Scientist: The target is 3-deoxy-D-manno-octulosonate 8-phosphate phosphatase KdsC, from a Betaproteobacteria bacterium: MPARSDLSEAARRAKALRWMFFDVDGVMTDGSLYYDANGESMKRFSVLDGHGLKALKHAGIRIGILSGRSHPATAARARELGFDVVIQGAEHKGAAFDQVMADFSISAAECGHMGDDLPDLEIFSRVHFSATVPQAASAVLAAAHWVSQRAGGSGAVRDCCDFILQARQ

The starting binder is this nanobody, numbered sequentially along the chain: QVQLVESGGGLVQVGGSLRLSCVVSGSVDIPGITGWYRQAPGKRREMVADIDGTDNPHYAGSVKGRFTISRDNAKKTSYLQMNNVKPEDTGVYYCRLFGDGDYWGQGTQVTVSS

Predicted structure:
Amino acid sequence: MPARSDLSEAARRAKALRWMFFDVDGVMTDGSLYYDANGESMKRFSVLDGHGLKALKHAGIRIGILSGRSHPATAARARELGFDVVIQGAEHKGAAFDQVMADFSISAAECGHMGDDLPDLEIFSRVHFSATVPQAASAVLAAAHWVSQRAGGSGAVRDCCDFILQARQ
Amino acid sequence: QVQLVESGGGLVQVGGSLRLSCVVSGSVDIPGITGWYRQAPGKRREMVADIDGTDNPHYAGSVKGRFTISRDNAKKTSYLQMNNVKPEDTGVYYCRLFGDGDYWGQGTQVTVSS
Repeated sequence: MPARSDLSEAARRAKALRWMFFDVDGVMTDGSLYYDANGESMKRFSVLDGHGLKALKHAGIRIGILSGRSHPATAARARELGFDVVIQGAEHKGAAFDQVMADFSISAAECGHMGDDLPDLEIFSRVHFSATVPQAASAVLAAAHWVSQRAGGSGAVRDCCDFILQARQ
Repeated sequence: QVQLVESGGGLVQVGGSLRLSCVVSGSVDIPGITGWYRQAPGKRREMVADIDGTDNPHYAGSVKGRFTISRDNAKKTSYLQMNNVKPEDTGVYYCRLFGDGDYWGQGTQVTVSS
């Protein structure tokens, strides 16, 4: 577990945020892929995360999805939750993130990202606040500023939202 | 079928004011962020201001305190109020709607003269 000084650093970084981006698979979901003969058929999301994401928006933090995969279920859930930006099918997450920063004139000092796997490290090296889940790849766990208590798909995003909001008090 | 139509551009004197409007027709799956961008001759397009679904605005540093973005959901219209304009504000102003789709208007010319 990180030391208290490490959590104070994570809180200080979280306090500066104006934008928070999330991976989908393994973060908003448990990483399971539900396949039928036509490909991925559905995704499973946590109700707990929805409340947290709406609370971030009400606090003036813009929320985005930056995902390597693409699925209509992601778009449907994002629409329901009022996500400000949805990027799917990103082959190179670092480059996709750079494009979003340029497109919206966003300072990296105001951005966070929650991810669970090696492609997310490209975004971690760019953002001010990096968050992950307990089941993340070892390199991602080592690089993140903060790790949720709950697993992806089971409230990890809610933990992250609550942490950010608490740090901004 | 989403269309964005800008209006209100034209000639304005240094220190003057101008109001741009952007009307959105059609519907989008994720409403996202409505914004204003500009492009001066020989420069790349840059963000000026944008506003999200909870009415939280963001401004480029060069226009903060002088420009105000707002919207009227009933009219599906966003506005850019440009006050105390400077020669550097000259350019083509584009309305943008971005969410899971990316939609641009045709642009409206703003020319600041002394």

Colleague: Every structure and binding effect we discuss is computed, not measured.

Scientist: The first design is D102S, at a CDR3 aspartate with no steady target contact. Is it an improvement over the starting binder?

Colleague: Yes, a predicted improvement, so it becomes the current lead. The serine has no steady contact either. Elsewhere, binder I30 gains packing against target A78 and binder N56 hydrogen-bonds to the target's K57 backbone, while binder F98 loses target I87. These indirect shifts don't clearly explain the gain.

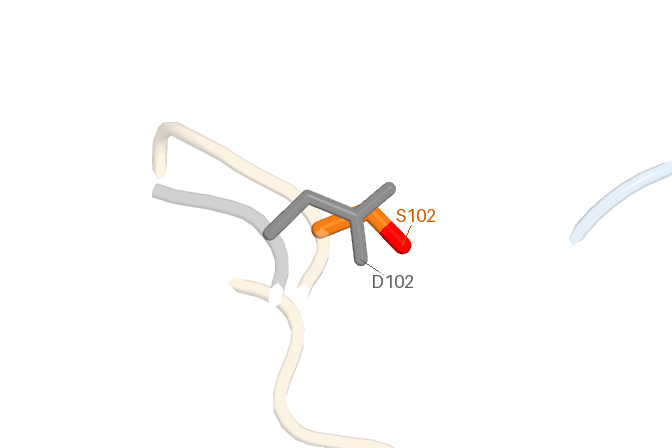
D102S, with the old side chain gray and the new one orange; target residues, blue in close-ups, are too distant to draw here. These views use one predicted model apiece and draw its polar contacts as dashes; a bond that most other predictions lack is treated as absent in the text.

Scientist: In CDR1, I30 rests against target A75, A78, R79 and V86, and G32 grazes target F83 and D84. Would I30V with G32E strengthen the grip?

Colleague: No, the predicted grip is far weaker, with no reliable bound arrangement. Valine may give up packing, or glutamate may crowd the site and repel target D84. This design can't separate the two.

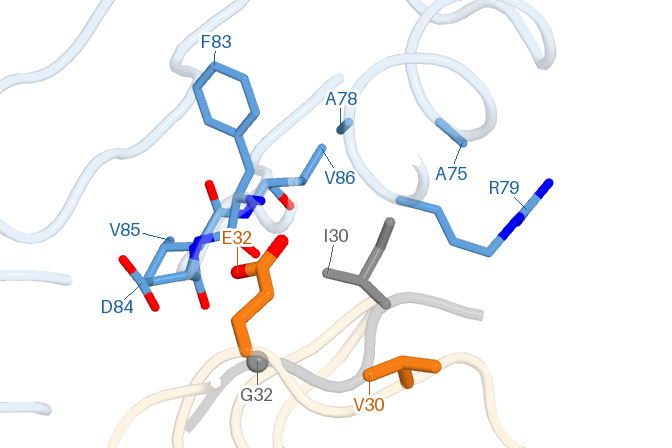
I30V and G32E laid onto the earlier pose, near target A78, R79, D84 and V86.

Scientist: I'm thinking about D29W, replacing a CDR1 aspartate that forms a salt bridge with target R79. Worth it?

Colleague: Probably not; binding is predicted to fall sharply, and the binder's placement becomes uncertain. Tryptophan removes the charge and adds a bulky ring, and either might be responsible.

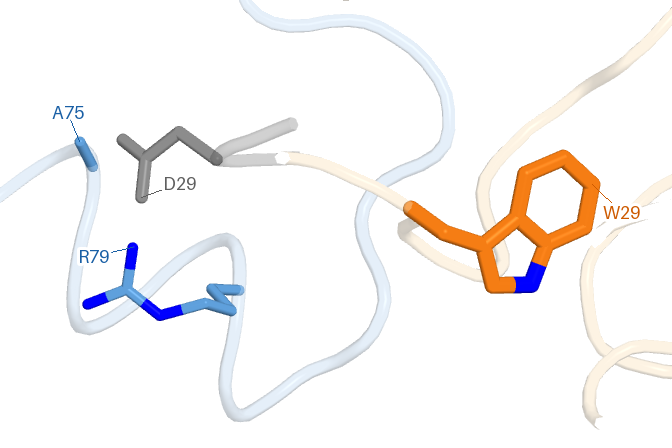
D29W laid onto the earlier pose, beside target A75 and R79.

Scientist: Consider D50Y in CDR2, where the aspartate pairs with the charge of target R62. Does it raise, lower or preserve binding?

Colleague: It greatly lowers predicted binding, leaving no trustworthy pose. Target R62 probably suits a compact, negative partner here, and tyrosine is large and neutral.

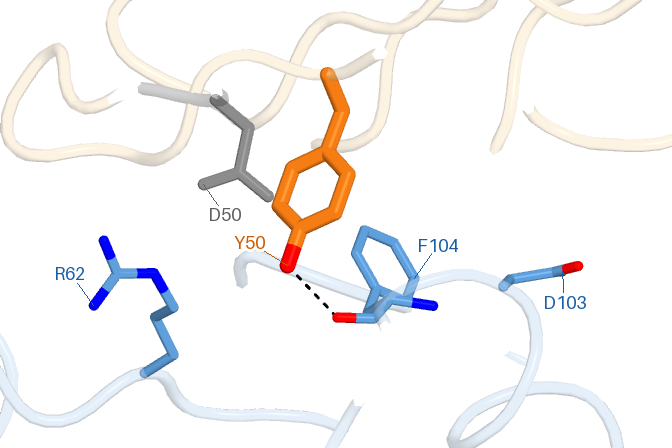
D50Y with target R62, D103 and F104.

Scientist: H58, also in CDR2, only brushes target R62. Is H58R an improvement over the current lead?

Colleague: Yes, it's predicted to bind better, and it carries forward. The arginine lies against target R62 and hydrogen-bonds to the target's F104 backbone, though binder N56 loses its bond to target K57. Reaching that backbone may outweigh bringing two positive charges together.

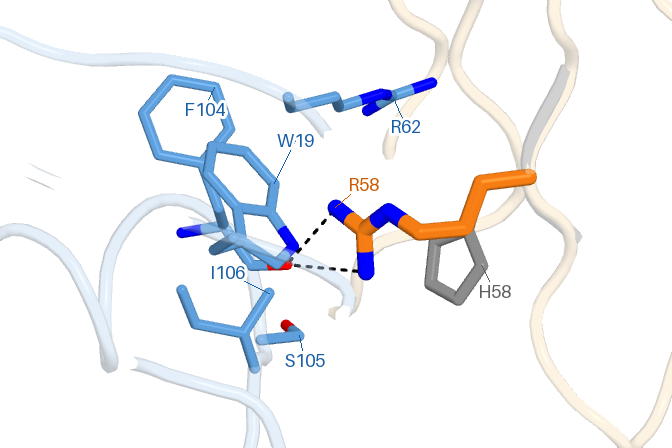
H58R among target W19, R62, F104 and S105.

Scientist: Would D29T with I51Y tighten the hold? Binder D29 has its salt bridge to target R79, and I51 in CDR2 hardly meets target R62.

Colleague: No, the modelled hold is much weaker, and no dependable pose emerges. The lost charge could matter, or the larger tyrosine could distort CDR2, but neither is isolated.

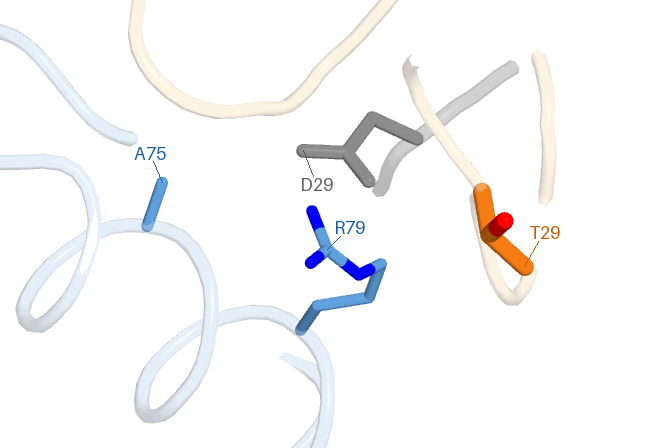
D29T beside target A75 and R79.

Scientist: In CDR3, F98 sits against target V85 and F104, and G99 shares a backbone hydrogen bond with target V86. Are F98Y and G99S worth making together?

Colleague: Probably, yes. A gain is predicted, and both join the current lead. Tyrosine stays against target F104, while serine only skims target D84, V85 and V86. Binder R96 gains packing on target F104, but binder D29 loses its bridge to target R79, and binder I30 leaves target V86. With those losses, the contacts don't explain the gain or credit either substitution.

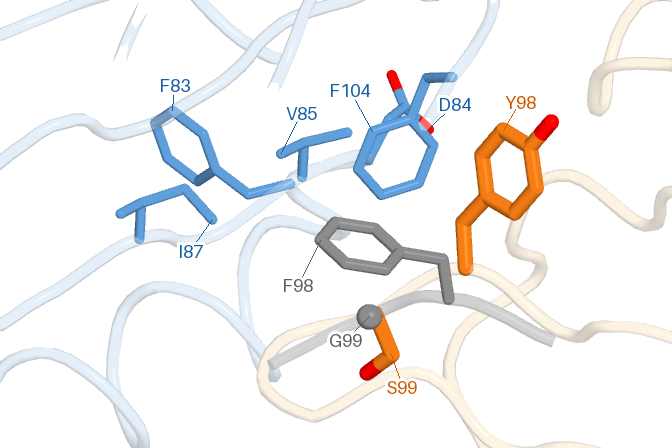
F98Y and G99S near target D84, V85, I87 and F104.

Scientist: Take D52L, at another CDR2 aspartate salt-bridged to target R62. Does binding rise, fall or hold?

Colleague: It's predicted to fall steeply, and the binder can't be placed with confidence. A branched, greasy side chain probably fits poorly among the charged groups here.

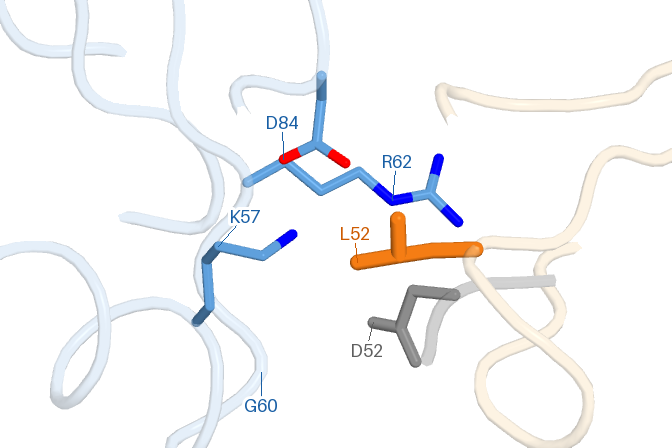
D52L with target K57, G60, R62 and D84.

Scientist: The backbone of N56 in CDR2 hydrogen-bonds to target R62. D100 in CDR3 forms a salt bridge with target R79 and touches target V86. Does N56D with D100G improve on the current lead?

Colleague: No, it's a predicted step backward. Binder D56 keeps the backbone bond, but G100 has no steady contact. Stripping that side chain is a plausible cause, although the new charge at 56 may contribute.

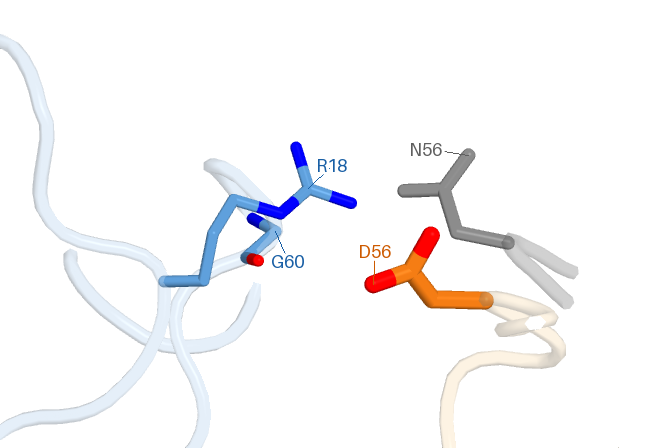
N56D near target R18 and G60.

Scientist: Would I30V alone strengthen the grip? In the current lead, binder I30 no longer has a stable target contact.

Colleague: No, predicted binding stays roughly where it was, so isoleucine remains. Valine finds no steady partner either, while binder T54 gains packing on target K57. That casts suspicion on G32E in the earlier pair, but only tentatively, because I30 touches the target in that older lead.

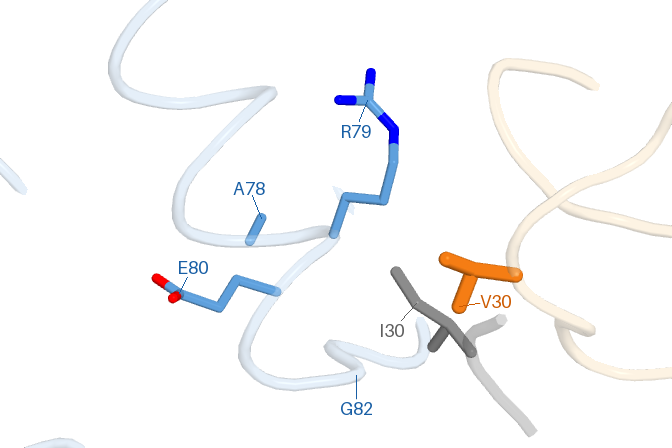
I30V with target A78, R79, E80 and G82.

Scientist: What about D52E, keeping the charge that pairs with target R62? Worth it?

Colleague: Probably not; a large loss is predicted, with no credible bound pose. Glutamate is just one methylene longer, which suggests that this position is sensitive to size and that charge alone isn't enough.

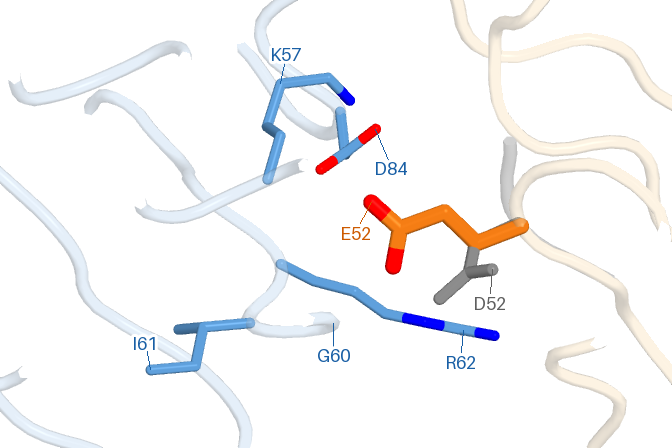
D52E laid onto the earlier pose, near target K57, R62 and D84.

Scientist: Consider G53S with D100F. G53 in CDR2 has no lasting contact, while binder D100 has its bridge to target R79 and packing on V86. Is binding raised, lowered or preserved?

Colleague: Raised, in the prediction, and both are kept. Serine hydrogen-bonds to target K57, which binder T54 now also leans on. Phenylalanine spreads across target A75, A78, R79 and V86. Those small nonpolar residues and the arginine's hydrocarbon stem probably suit a ring, though either substitution could supply the gain.

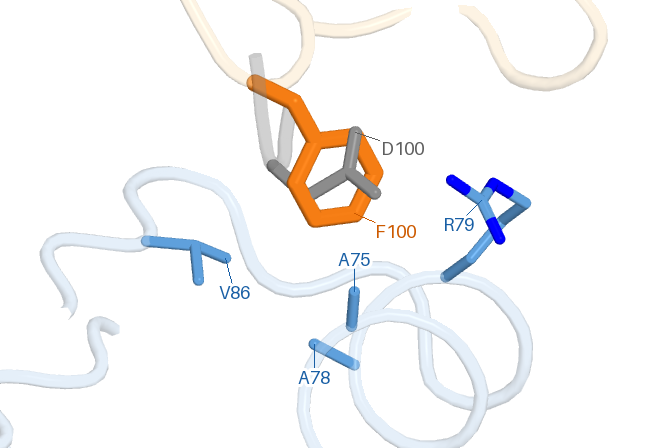
D100F against target A75, A78, R79 and V86.

Scientist: R96 in CDR3 holds target D103 through a salt bridge and a hydrogen bond to its backbone, and lies against target F104. Is R96N an improvement?

Colleague: No, predicted binding is worse. Asparagine makes no steady contact, and binder F100 loses its packing on target R79. The neutral amide is probably too short to do the arginine's work.

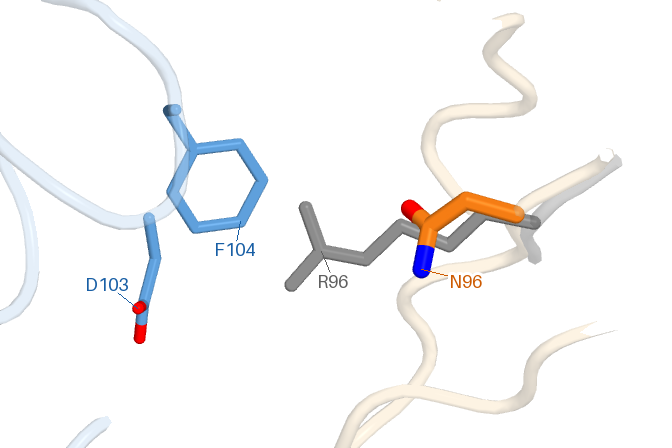
R96N beside target D103 and F104.

Scientist: Binder D52 packs and pairs with target R62, and also sits near the negative target D84. Would D52N strengthen the grip?

Colleague: Yes, it strengthens predicted binding and enters the current lead. Asparagine nestles against both residues and hydrogen-bonds to target D84, while binder N56 gains contact with target G60. Unlike leucine or glutamate, it keeps both aspartate's length and a polar tip. Trading repulsion for a hydrogen bond apparently more than repays the lost salt bridge.

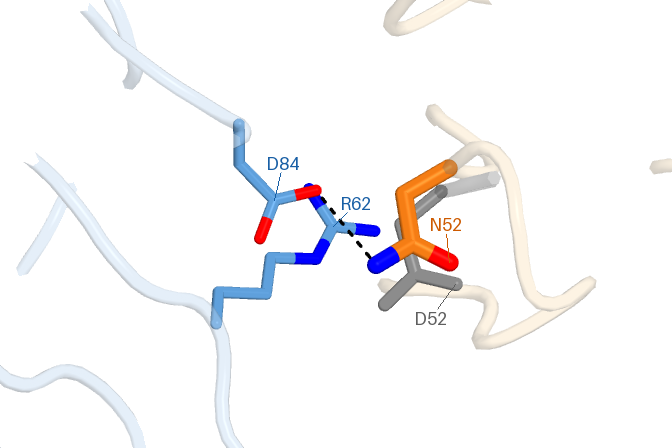
D52N with target R62 and D84.

Scientist: Binder R58 lies along target R62, despite their like charges, and bonds to the backbone of target F104 and S105. Is R58Q worth a try?

Colleague: Probably not; binding is expected to drop. Glutamine retains only the bond to target F104, although binder D29 regains its bridge to target R79. Arginine's reach and multiple hydrogen-bond donors seem worth the repulsion.

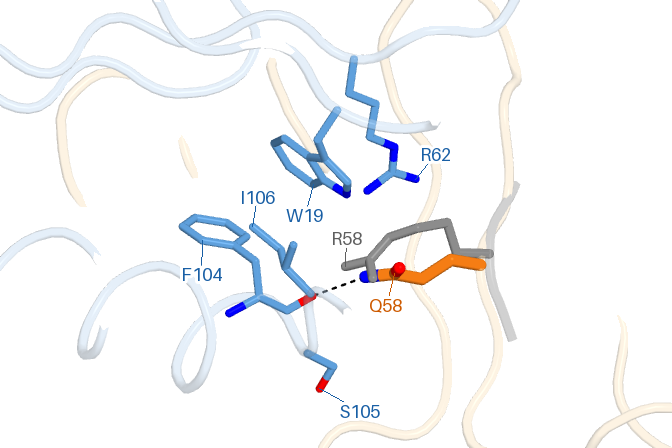
R58Q among target W19, R62, F104 and S105.

Scientist: Now I33Q, in CDR1, where isoleucine packs against target D84 and F104. Does binding go up, go down or stay level?

Colleague: Down, by the prediction. Glutamine hydrogen-bonds to target R62 and the D84 backbone, and both it and binder Y98 pack against D84. However, it loses target F104. The new bonds may not repay the lost hydrophobic contact and the cost of taking an amide out of water.

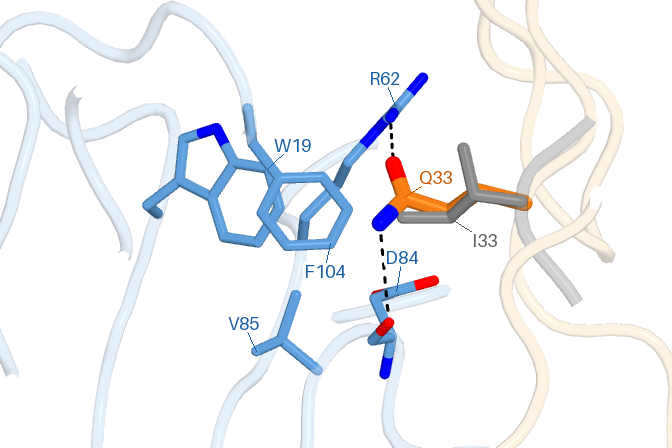
I33Q with target W19, R62, D84 and F104.

Scientist: Binder D29 just grazes target R79. Binder Y98 rests on target V85 and F104 and bonds to the V86 backbone. Is D29P with Y98P better than the current lead?

Colleague: No, it's predicted to be far worse. P29 touches target R79, P98 keeps only target F104, and binder S99 gains bonds to the backbone of target D84 and V86. Meanwhile, binder N52 loses its bond to target D84, and binder N56 and R96 lose packing on target G60 and F104, respectively. Losing the ring may hurt, and either proline could distort its loop.

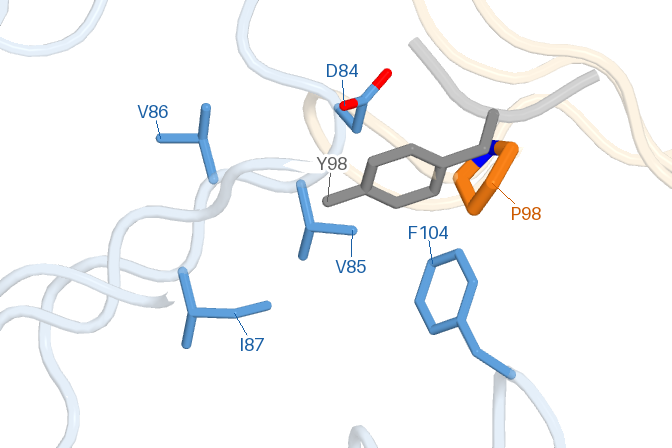
Y98P near target D84, V85, V86 and F104.

Scientist: Would R96P strengthen the hold, replacing the arginine that engages target D103 and F104?

Colleague: No, the computed hold is far weaker, without a reliable pose. Like asparagine, proline can't form the salt bridge. It also constrains the backbone, which may explain the larger loss.

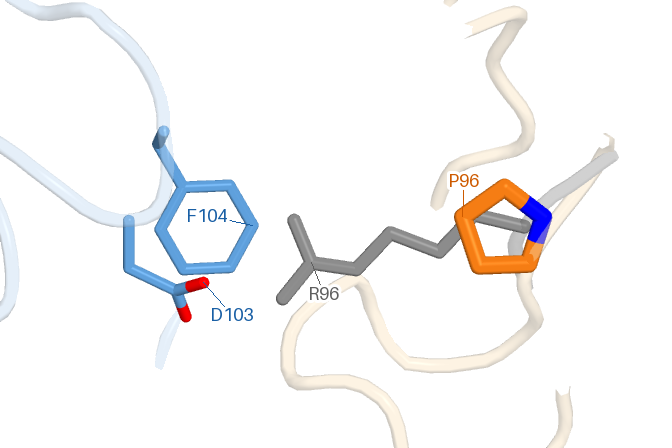
R96P laid onto the earlier pose, beside target D103 and F104.

Scientist: Which design is best overall?

Colleague: The one carrying D52N, G53S, H58R, F98Y, G99S, D100F and D102S. It's predicted to bind far better than the start, with a confidently modelled interface: QVQLVESGGGLVQVGGSLRLSCVVSGSVDIPGITGWYRQAPGKRREMVADINSTDNPRYAGSVKGRFTISRDNAKKTSYLQMNNVKPEDTGVYYCRLYSFGSYWGQGTQVTVSS

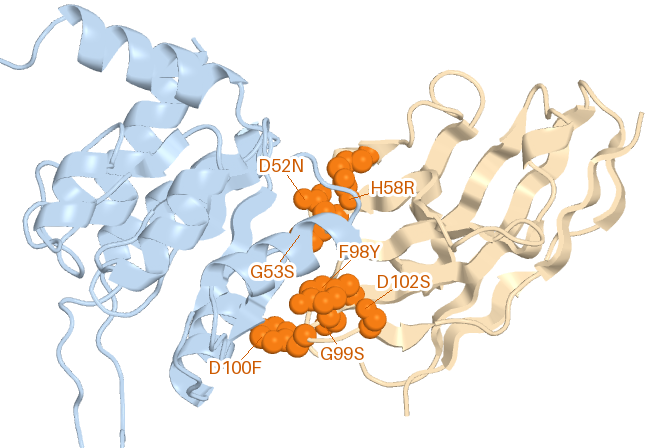
The final complex, with the target pale blue, the binder pale orange and side chains that differ from the start as orange spheres.

Scientist: So what does this target want from a binder?

Colleague: The predictions favor a polar CDR2 around target R62: aspartate at 50 for the salt bridge, asparagine at 52 to bond with target D84, and arginine at 58 to reach the backbone of target F104 and S105. Binder S53 and T54 meet target K57, and binder N56 adds a backbone bond to target R62.

They also favor hydrophobic packing, with binder I33 and Y98 on target F104, and binder F100 across target A75, R79 and V86. Binder R96 supplies a long, positive partner for target D103. The case for binder S53, Y98 and F100 is less direct, since each arrives with another substitution.

On the binder, they argue against tyrosine at 50, a longer or greasy side chain at 52, glutamine at 33 or 58, tryptophan at 29, and asparagine or proline at 96. Proline at 98 and glycine at 100 are suspect too, though neither is tested alone.